Designing a minibinder against ferredoxin

Target, ferredoxin: MADNSNKVPENVSGSYYVDEECIGCELCVDTAPDNFKMAEDGTHAYVYKQPEGDSETELSDEALSSCPVDAIGDDG

Starting binder, the first template: RKYKFKYTSANFVFKEKVEGYTLPARYNEKKKKIVFAIYDRKKKRVVLRKTYDGDLEDMDEVIDIMFDAFEEILNQ

Structure prediction before any mutation:
């Protein structure tokens, strides 16, 4: 379960976030590109837009469940 | 030191993209843990992840283990 006290700094405010456990694999960006983006230095992902509508929410939930290090949370 | 790392949010990060895979490894200095994953970008699936207790000086060895595991995956 992701840790909402250790969010990466680039996350926009909202329920979804990436925490410091992110390994930078890019799976979440590939899964939910409307909501997740890689940091400029490529070391981690972050949420750049909170999901809007059912499609973005479904893909963001898929990204959360698929993260290999469980670094994505929805309790921000 | 054999590999170069980027530093962010208490992590030393290595990432390589090879043969349609992404191979990230990270050392978290707060937790004293190294984690790597082998991510298949074509299938959008993590095929292996490993966690080790250690320090930053162990990163070169763990990354070599990651590349050995990757070579084995390619030969399957």
């Amino acid at each position: 379960m992701a840790d909402n006290s250790n969010k990466v700094p680039e996350n926009v405010s909202g329920s979804y976030y990436v925490d410091e456990e992110c390994i930078g694999c890019e799976l979440c960006v590939d899964t939910a590109p409307d909501n997740f983006k890689m940091a400029e230095d490529g070391t981690h992902a972050y949420v750049y837009k909170q999901p809007e509508g059912d499609s973005e929410t479904e893909l963001s939930d898929e990204a959360l469940s698929s993260c290999p290090v469980d670094a994505i949370g929805d309790d921000g | 030191r054999k590999y170069k790392f980027k530093y962010t949010s208490a992590n030393f990060v290595f990432k390589e993209k090879v043969e349609g895979y992404t191979l990230p490894a990270r050392y978290n200095e707060k937790k004293k843990k190294i984690v790597f994953a082998i991510y298949d970008r074509k299938k959008k699936r993590v095929v292996l992840r490993k966690t080790y207790d250690g320090d930053l000086e162990d990163m070169d060895e763990v990354i070599d283990i990651m590349f050995d595991a990757f070579e084995e995956i390619l030969n399957q």

All structures and binding effects described here are computed predictions, not measurements.

What do the binder swaps N28L and V35M do?

Result: predicted affinity falls, and the template stays. Leu28 makes fuller contact with the target's Glu21, while the longer Met35 trades valine's contact with target Ile23 for Val69. The binder's Arg26 gains backbone hydrogen bonds but loses its salt bridge to Glu21, possibly a poor exchange.

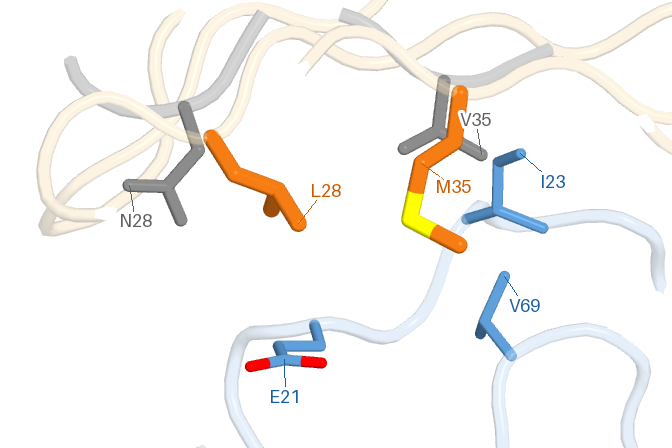
V35M and N28L near target Glu21, Ile23 and Val69, with old side chains gray, new ones orange and target residues blue. These views use one predicted model apiece and draw its polar contacts as dashes; some don't hold up in repeat predictions, and the text doesn't count them.

How does a design with N11H and Y39S fare?

Result: the pair is predicted to be damaging and is dropped. His11 loses asparagine's hydrogen bond to the backbone of target Glu20. The binder's Tyr39 lies across target Cys25, Leu27 and Asp30 and hydrogen-bonds to Asp30, whereas the small serine reaches only Leu27.

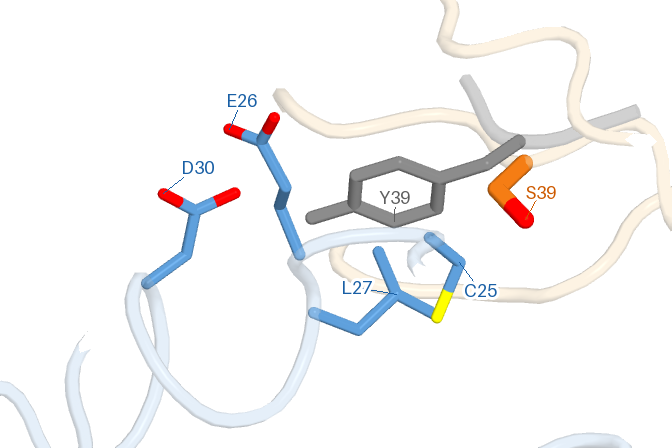
Y39S beside target Cys25, Glu26, Leu27 and Asp30.

What about V13Y with K44I?

Result: predicted affinity rises sharply, and this design becomes the template. Tyr13, on the second strand, rests against target Thr43 as valine does, perhaps covering it better with its ring. Ile44, on the fifth, still touches target Asp30 but gives up lysine's hydrogen bond to that residue's backbone. No new contact explains the gain, and neither swap can be credited alone.

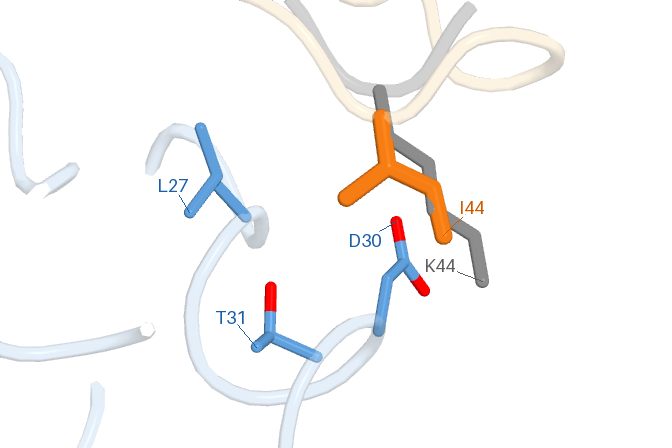
K44I beside target Leu27, Asp30 and Thr31.

What follows from K15R and V46T?

Result: predicted affinity falls steeply, so neither is kept. Arg15 retains lysine's salt bridge to target Glu26 and its hydrogen bonds to the backbone of Gly24 and Gly42. Thr46 still meets target Pro68. The contacts leave the loss unexplained, though arginine's bulk or a hydroxyl against the nonpolar proline ring may fit poorly.

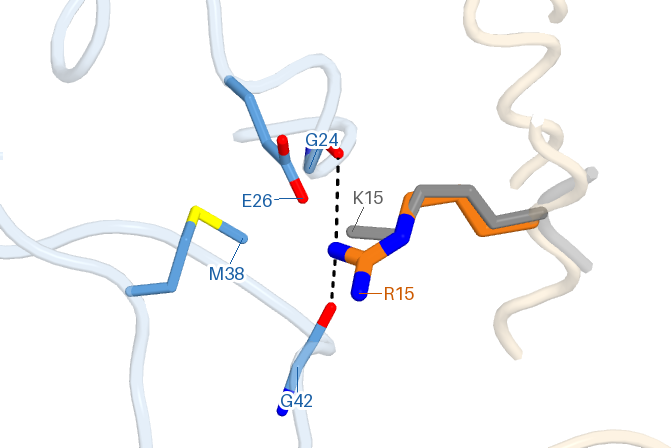
K15R among target Gly24, Glu26, Met38 and Gly42.

How do F36W and R49K affect the template?

Result: together they are predicted to be advantageous, and both carry forward. Lys49, like arginine, leans on target Pro68 and hydrogen-bonds to its backbone. Neither aromatic residue at binder position 36 touches the target consistently, so the contacts offer no clear cause.

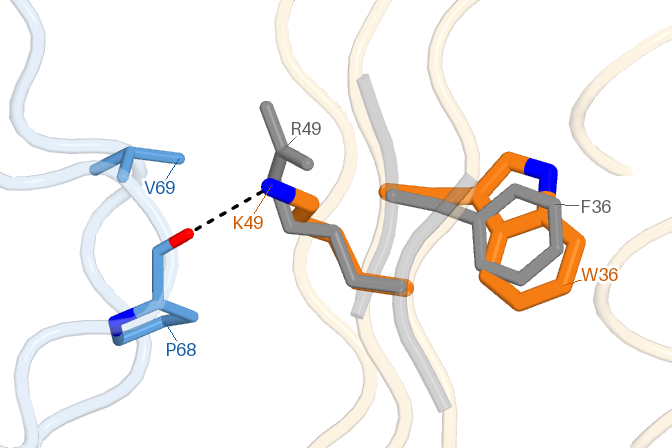
R49K and F36W with target Pro68 and Val69.

What happens with K2N and Y39V?

Result: predicted affinity falls, and the template stands. Binder position 2 has no lasting target contact either way. Val39 keeps target Leu27 but loses Cys25, Glu26 and Asp30, including the hydrogen bond. As with serine, this suggests that the site favors tyrosine's reach and hydroxyl.

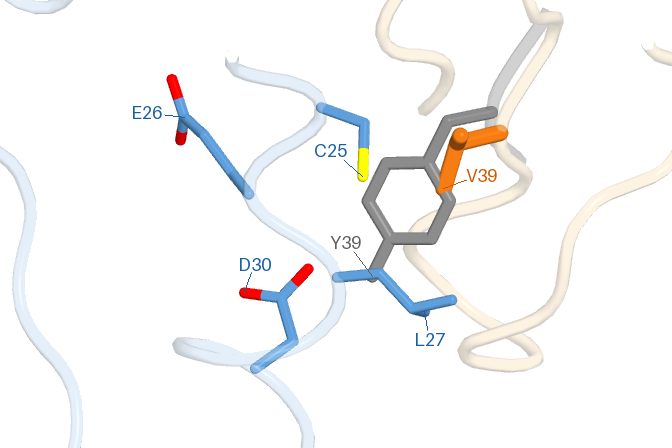
Y39V beside target Cys25, Glu26, Leu27 and Asp30.

Where do S9T and P24E lead?

Result: they are predicted to be severely damaging and are discarded. The design has no reliable modelled placement, so its contacts are unknown. In the template, Ser9 only grazes target Glu20, but Pro24 sits against target Ile23 and Cys25. A carboxylate plausibly suits neither that nonpolar patch nor its acidic surroundings.

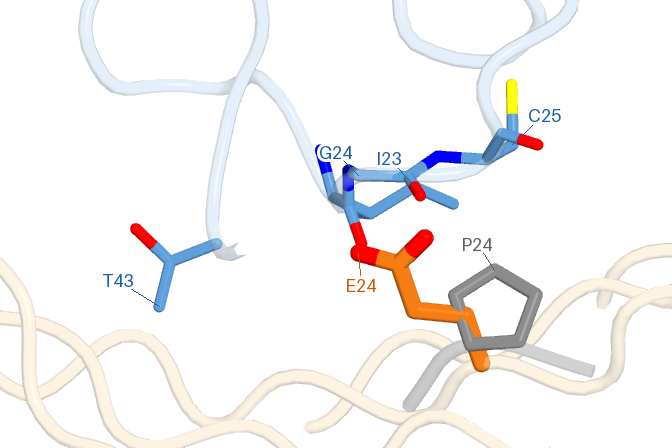
P24E laid onto the template's pose, with target Ile23, Gly24, Cys25 and Thr43.

What if Y13L is paired with R26Y?

Result: predicted affinity falls a long way, and the template is retained. Leu13 still touches target Thr43. Tyr26 stays against target Ile23 and hydrogen-bonds to the backbone of Glu20, but arginine's salt bridge and backbone bond to Glu21 disappear. Losing a positive charge beside these acids probably matters, though the missing ring at binder position 13 may contribute.

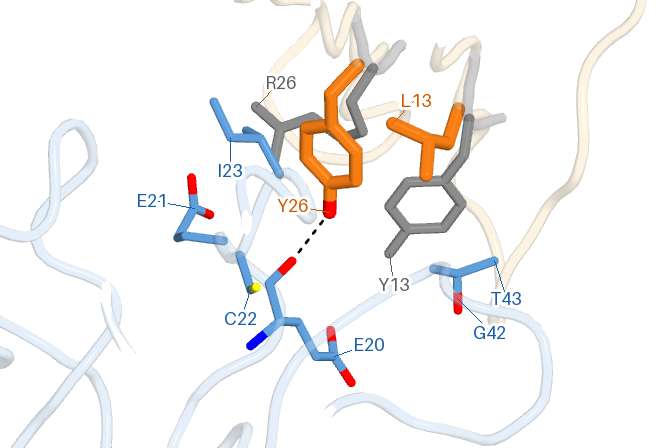
R26Y and Y13L with target Glu20, Glu21, Cys22, Ile23, Gly42 and Thr43.

What comes of P24A with M59L?

Result: the swaps are predicted to be damaging and are set aside. Ala24 keeps proline's contacts with target Ile23 and Cys25, and position 59, in the binder's helix, has no steady target contact before or after. The cause is unclear, although proline's ring may fill the site or shape the third strand better.

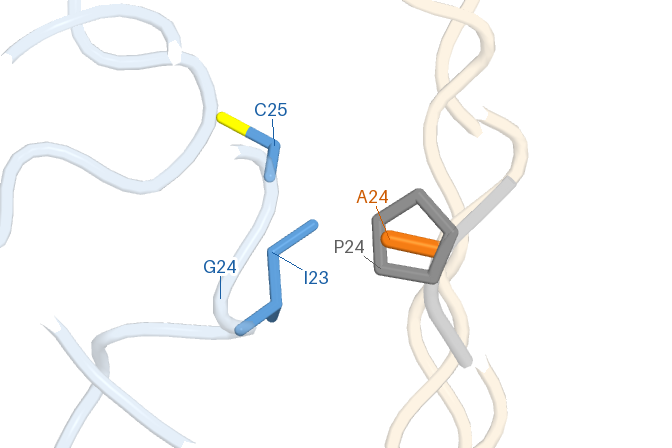
P24A beside target Ile23, Gly24 and Cys25.

How does the binder respond to A37F and R45Y?

Result: predicted affinity falls heavily, and the design, which cannot be placed with confidence, is dropped. In the template, Ala37 just brushes target Ile23, and Arg45 does the same at target Leu27. There may be too little room for one or both aromatic rings.

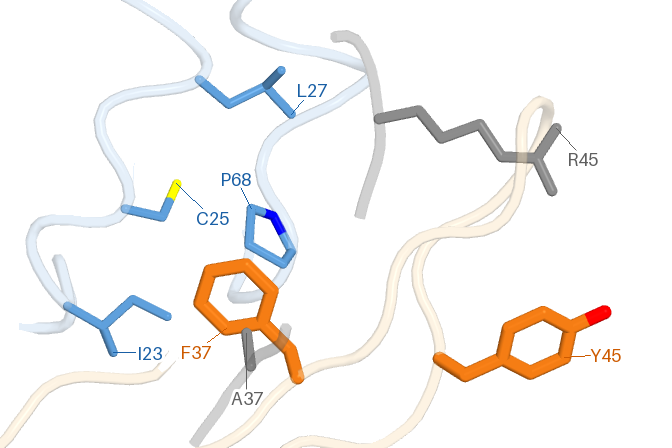
A37F and R45Y with target Ile23, Cys25, Leu27 and Pro68.

What does P24A do alongside V35S?

Result: this combination is predicted to be highly damaging and is not kept. Ala24 holds both of proline's contacts, but the small, polar Ser35 only skims target Ile23, where valine sits firmly. The binder's Lys49 also loses its hydrogen bond to target Pro68. Poorer nonpolar cover for Ile23 is a likely contributor.

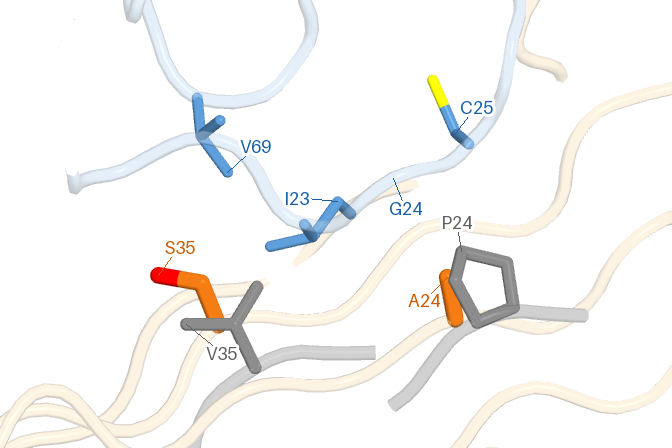
P24A and V35S with target Ile23, Gly24, Cys25 and Val69.

And P24A with R41K?

Result: predicted affinity falls sharply, leaving the template unchanged. Lys41, in a loop, gains a salt bridge to target Asp30, but Ala24 loses target Cys25, and the binder's Lys6 lets go of target Asp41 and Thr43. An added charge pair apparently cannot offset losses spread across the interface.

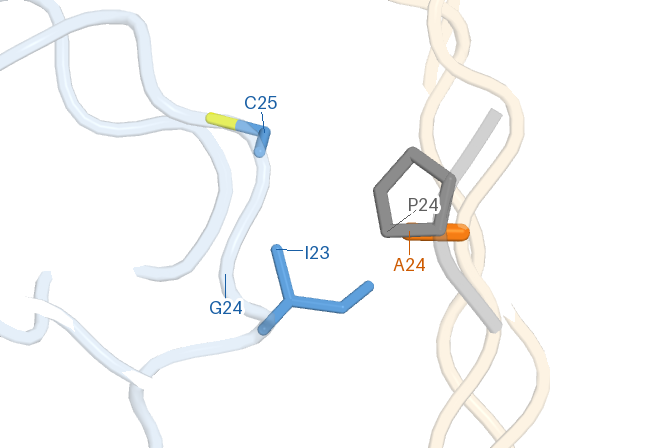
P24A with target Ile23, Gly24 and Cys25.

What is the effect of K49T and E71L?

Result: predicted affinity rises, making this the new template. Thr49 stays against target Pro68 without lysine's backbone hydrogen bond, so that bond seems dispensable. Position 71, in the binder's helix, has no steady target contact as either residue. Removing its negative charge might help near an acidic target, but the contacts do not explain the gain.

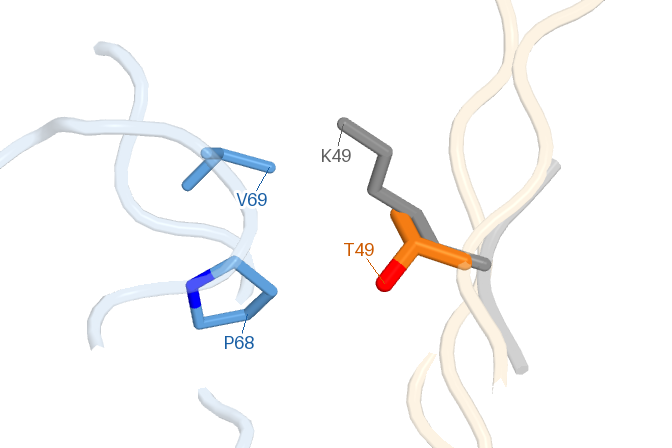
K49T beside target Pro68 and Val69.

How do P24E and R26K behave together?

Result: they are predicted to be strongly damaging and are rejected. Glu24 touches target Ile23 and Cys25 and hydrogen-bonds to the Cys25 backbone. Lys26 bonds to the backbone of target Glu21 and Cys22 but lacks arginine's salt bridge. The binder also shifts on the target, which suggests that the new hydrogen bonds come with a poorer overall fit.

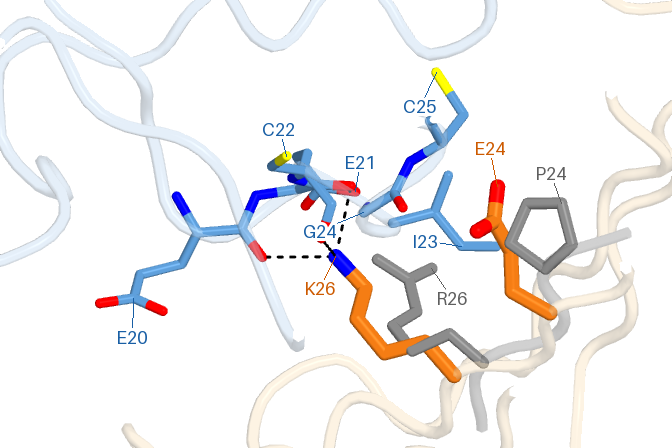
R26K and P24E along target residues Glu20 through Cys25.

What do T8I and M66I bring?

Result: predicted affinity falls greatly, and the template remains. Ile8 meets target Thr43 just as threonine does, while binder position 66 has no stable target contact in either form. The contacts give no explanation, and an effect on the binder's own fold is only a possibility.

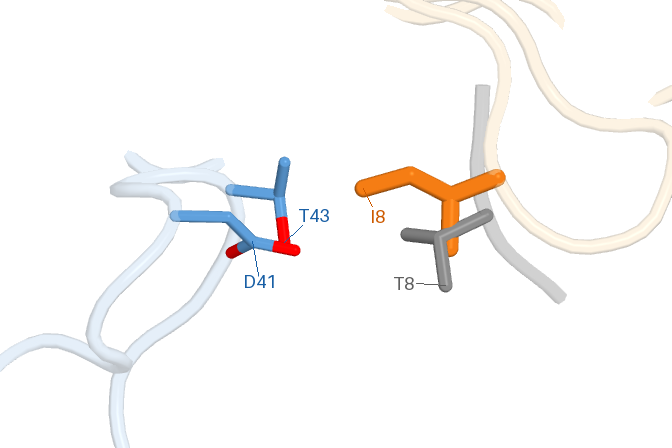
T8I beside target Asp41 and Thr43.

What if Y13S accompanies R26E?

Result: the design is predicted to be much weaker, has no dependable bound position and is dropped. Serine removes the ring that rests on target Thr43. Glutamate puts a negative charge where the binder's Arg26 pairs with target Glu21, probably turning attraction into repulsion.

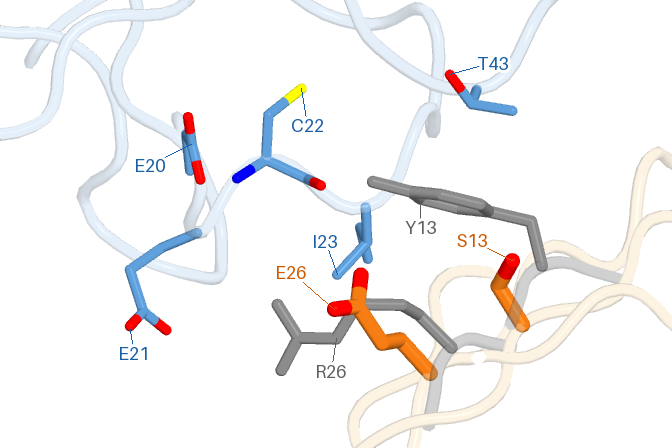
R26E and Y13S with target Glu20, Glu21, Cys22, Ile23 and Thr43.

The best design overall carries V13Y, F36W, K44I, R49T (by way of lysine) and E71L. Its predicted affinity is far above that of the start, and its interface is modelled with confidence.

Final sequence: RKYKFKYTSANFYFKEKVEGYTLPARYNEKKKKIVWAIYDRKKIRVVLTKTYDGDLEDMDEVIDIMFDAFLEILNQ

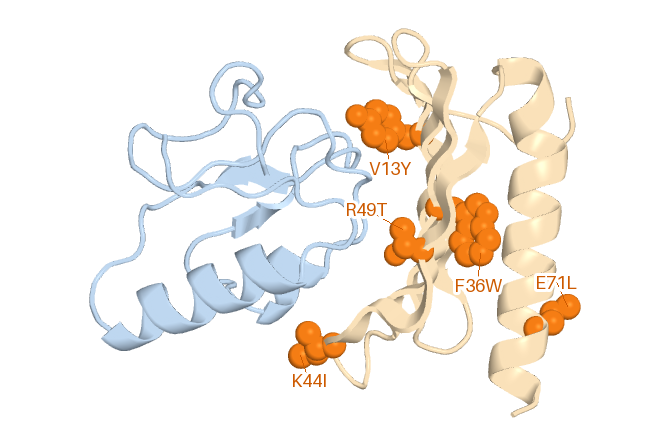
The whole final complex, with the target pale blue, the binder pale orange and side chains that differ from the start as orange spheres.

The predictions favor a binder that meets ferredoxin's acidic loop with positive charges: Arg26 and Lys31 for target Glu21, and Lys15 and Lys17 for target Glu26. The binder's Lys6, Lys15 and Arg26 also hydrogen-bond to the target backbone. Compact nonpolar side chains suit the nearby hydrophobic patch, with binder Pro24 and Val35 covering target Ile23 and the proline also reaching Cys25. Tyrosine is favored at binder position 39, across target Glu26, Leu27 and Asp30, and at position 13, which joins Thr8 against target Thr43. Modest side chains, Val46 and Thr49, suffice against target Pro68.

Since the swaps come in pairs, lessons about single positions are inferences. Within that limit, the predictions argue against replacing the binder's Pro24 or Arg26, especially with an acid, against shrinking either interface tyrosine, against making Val35 or Val46 polar, and against adding aromatic bulk at positions 37 and 45 together.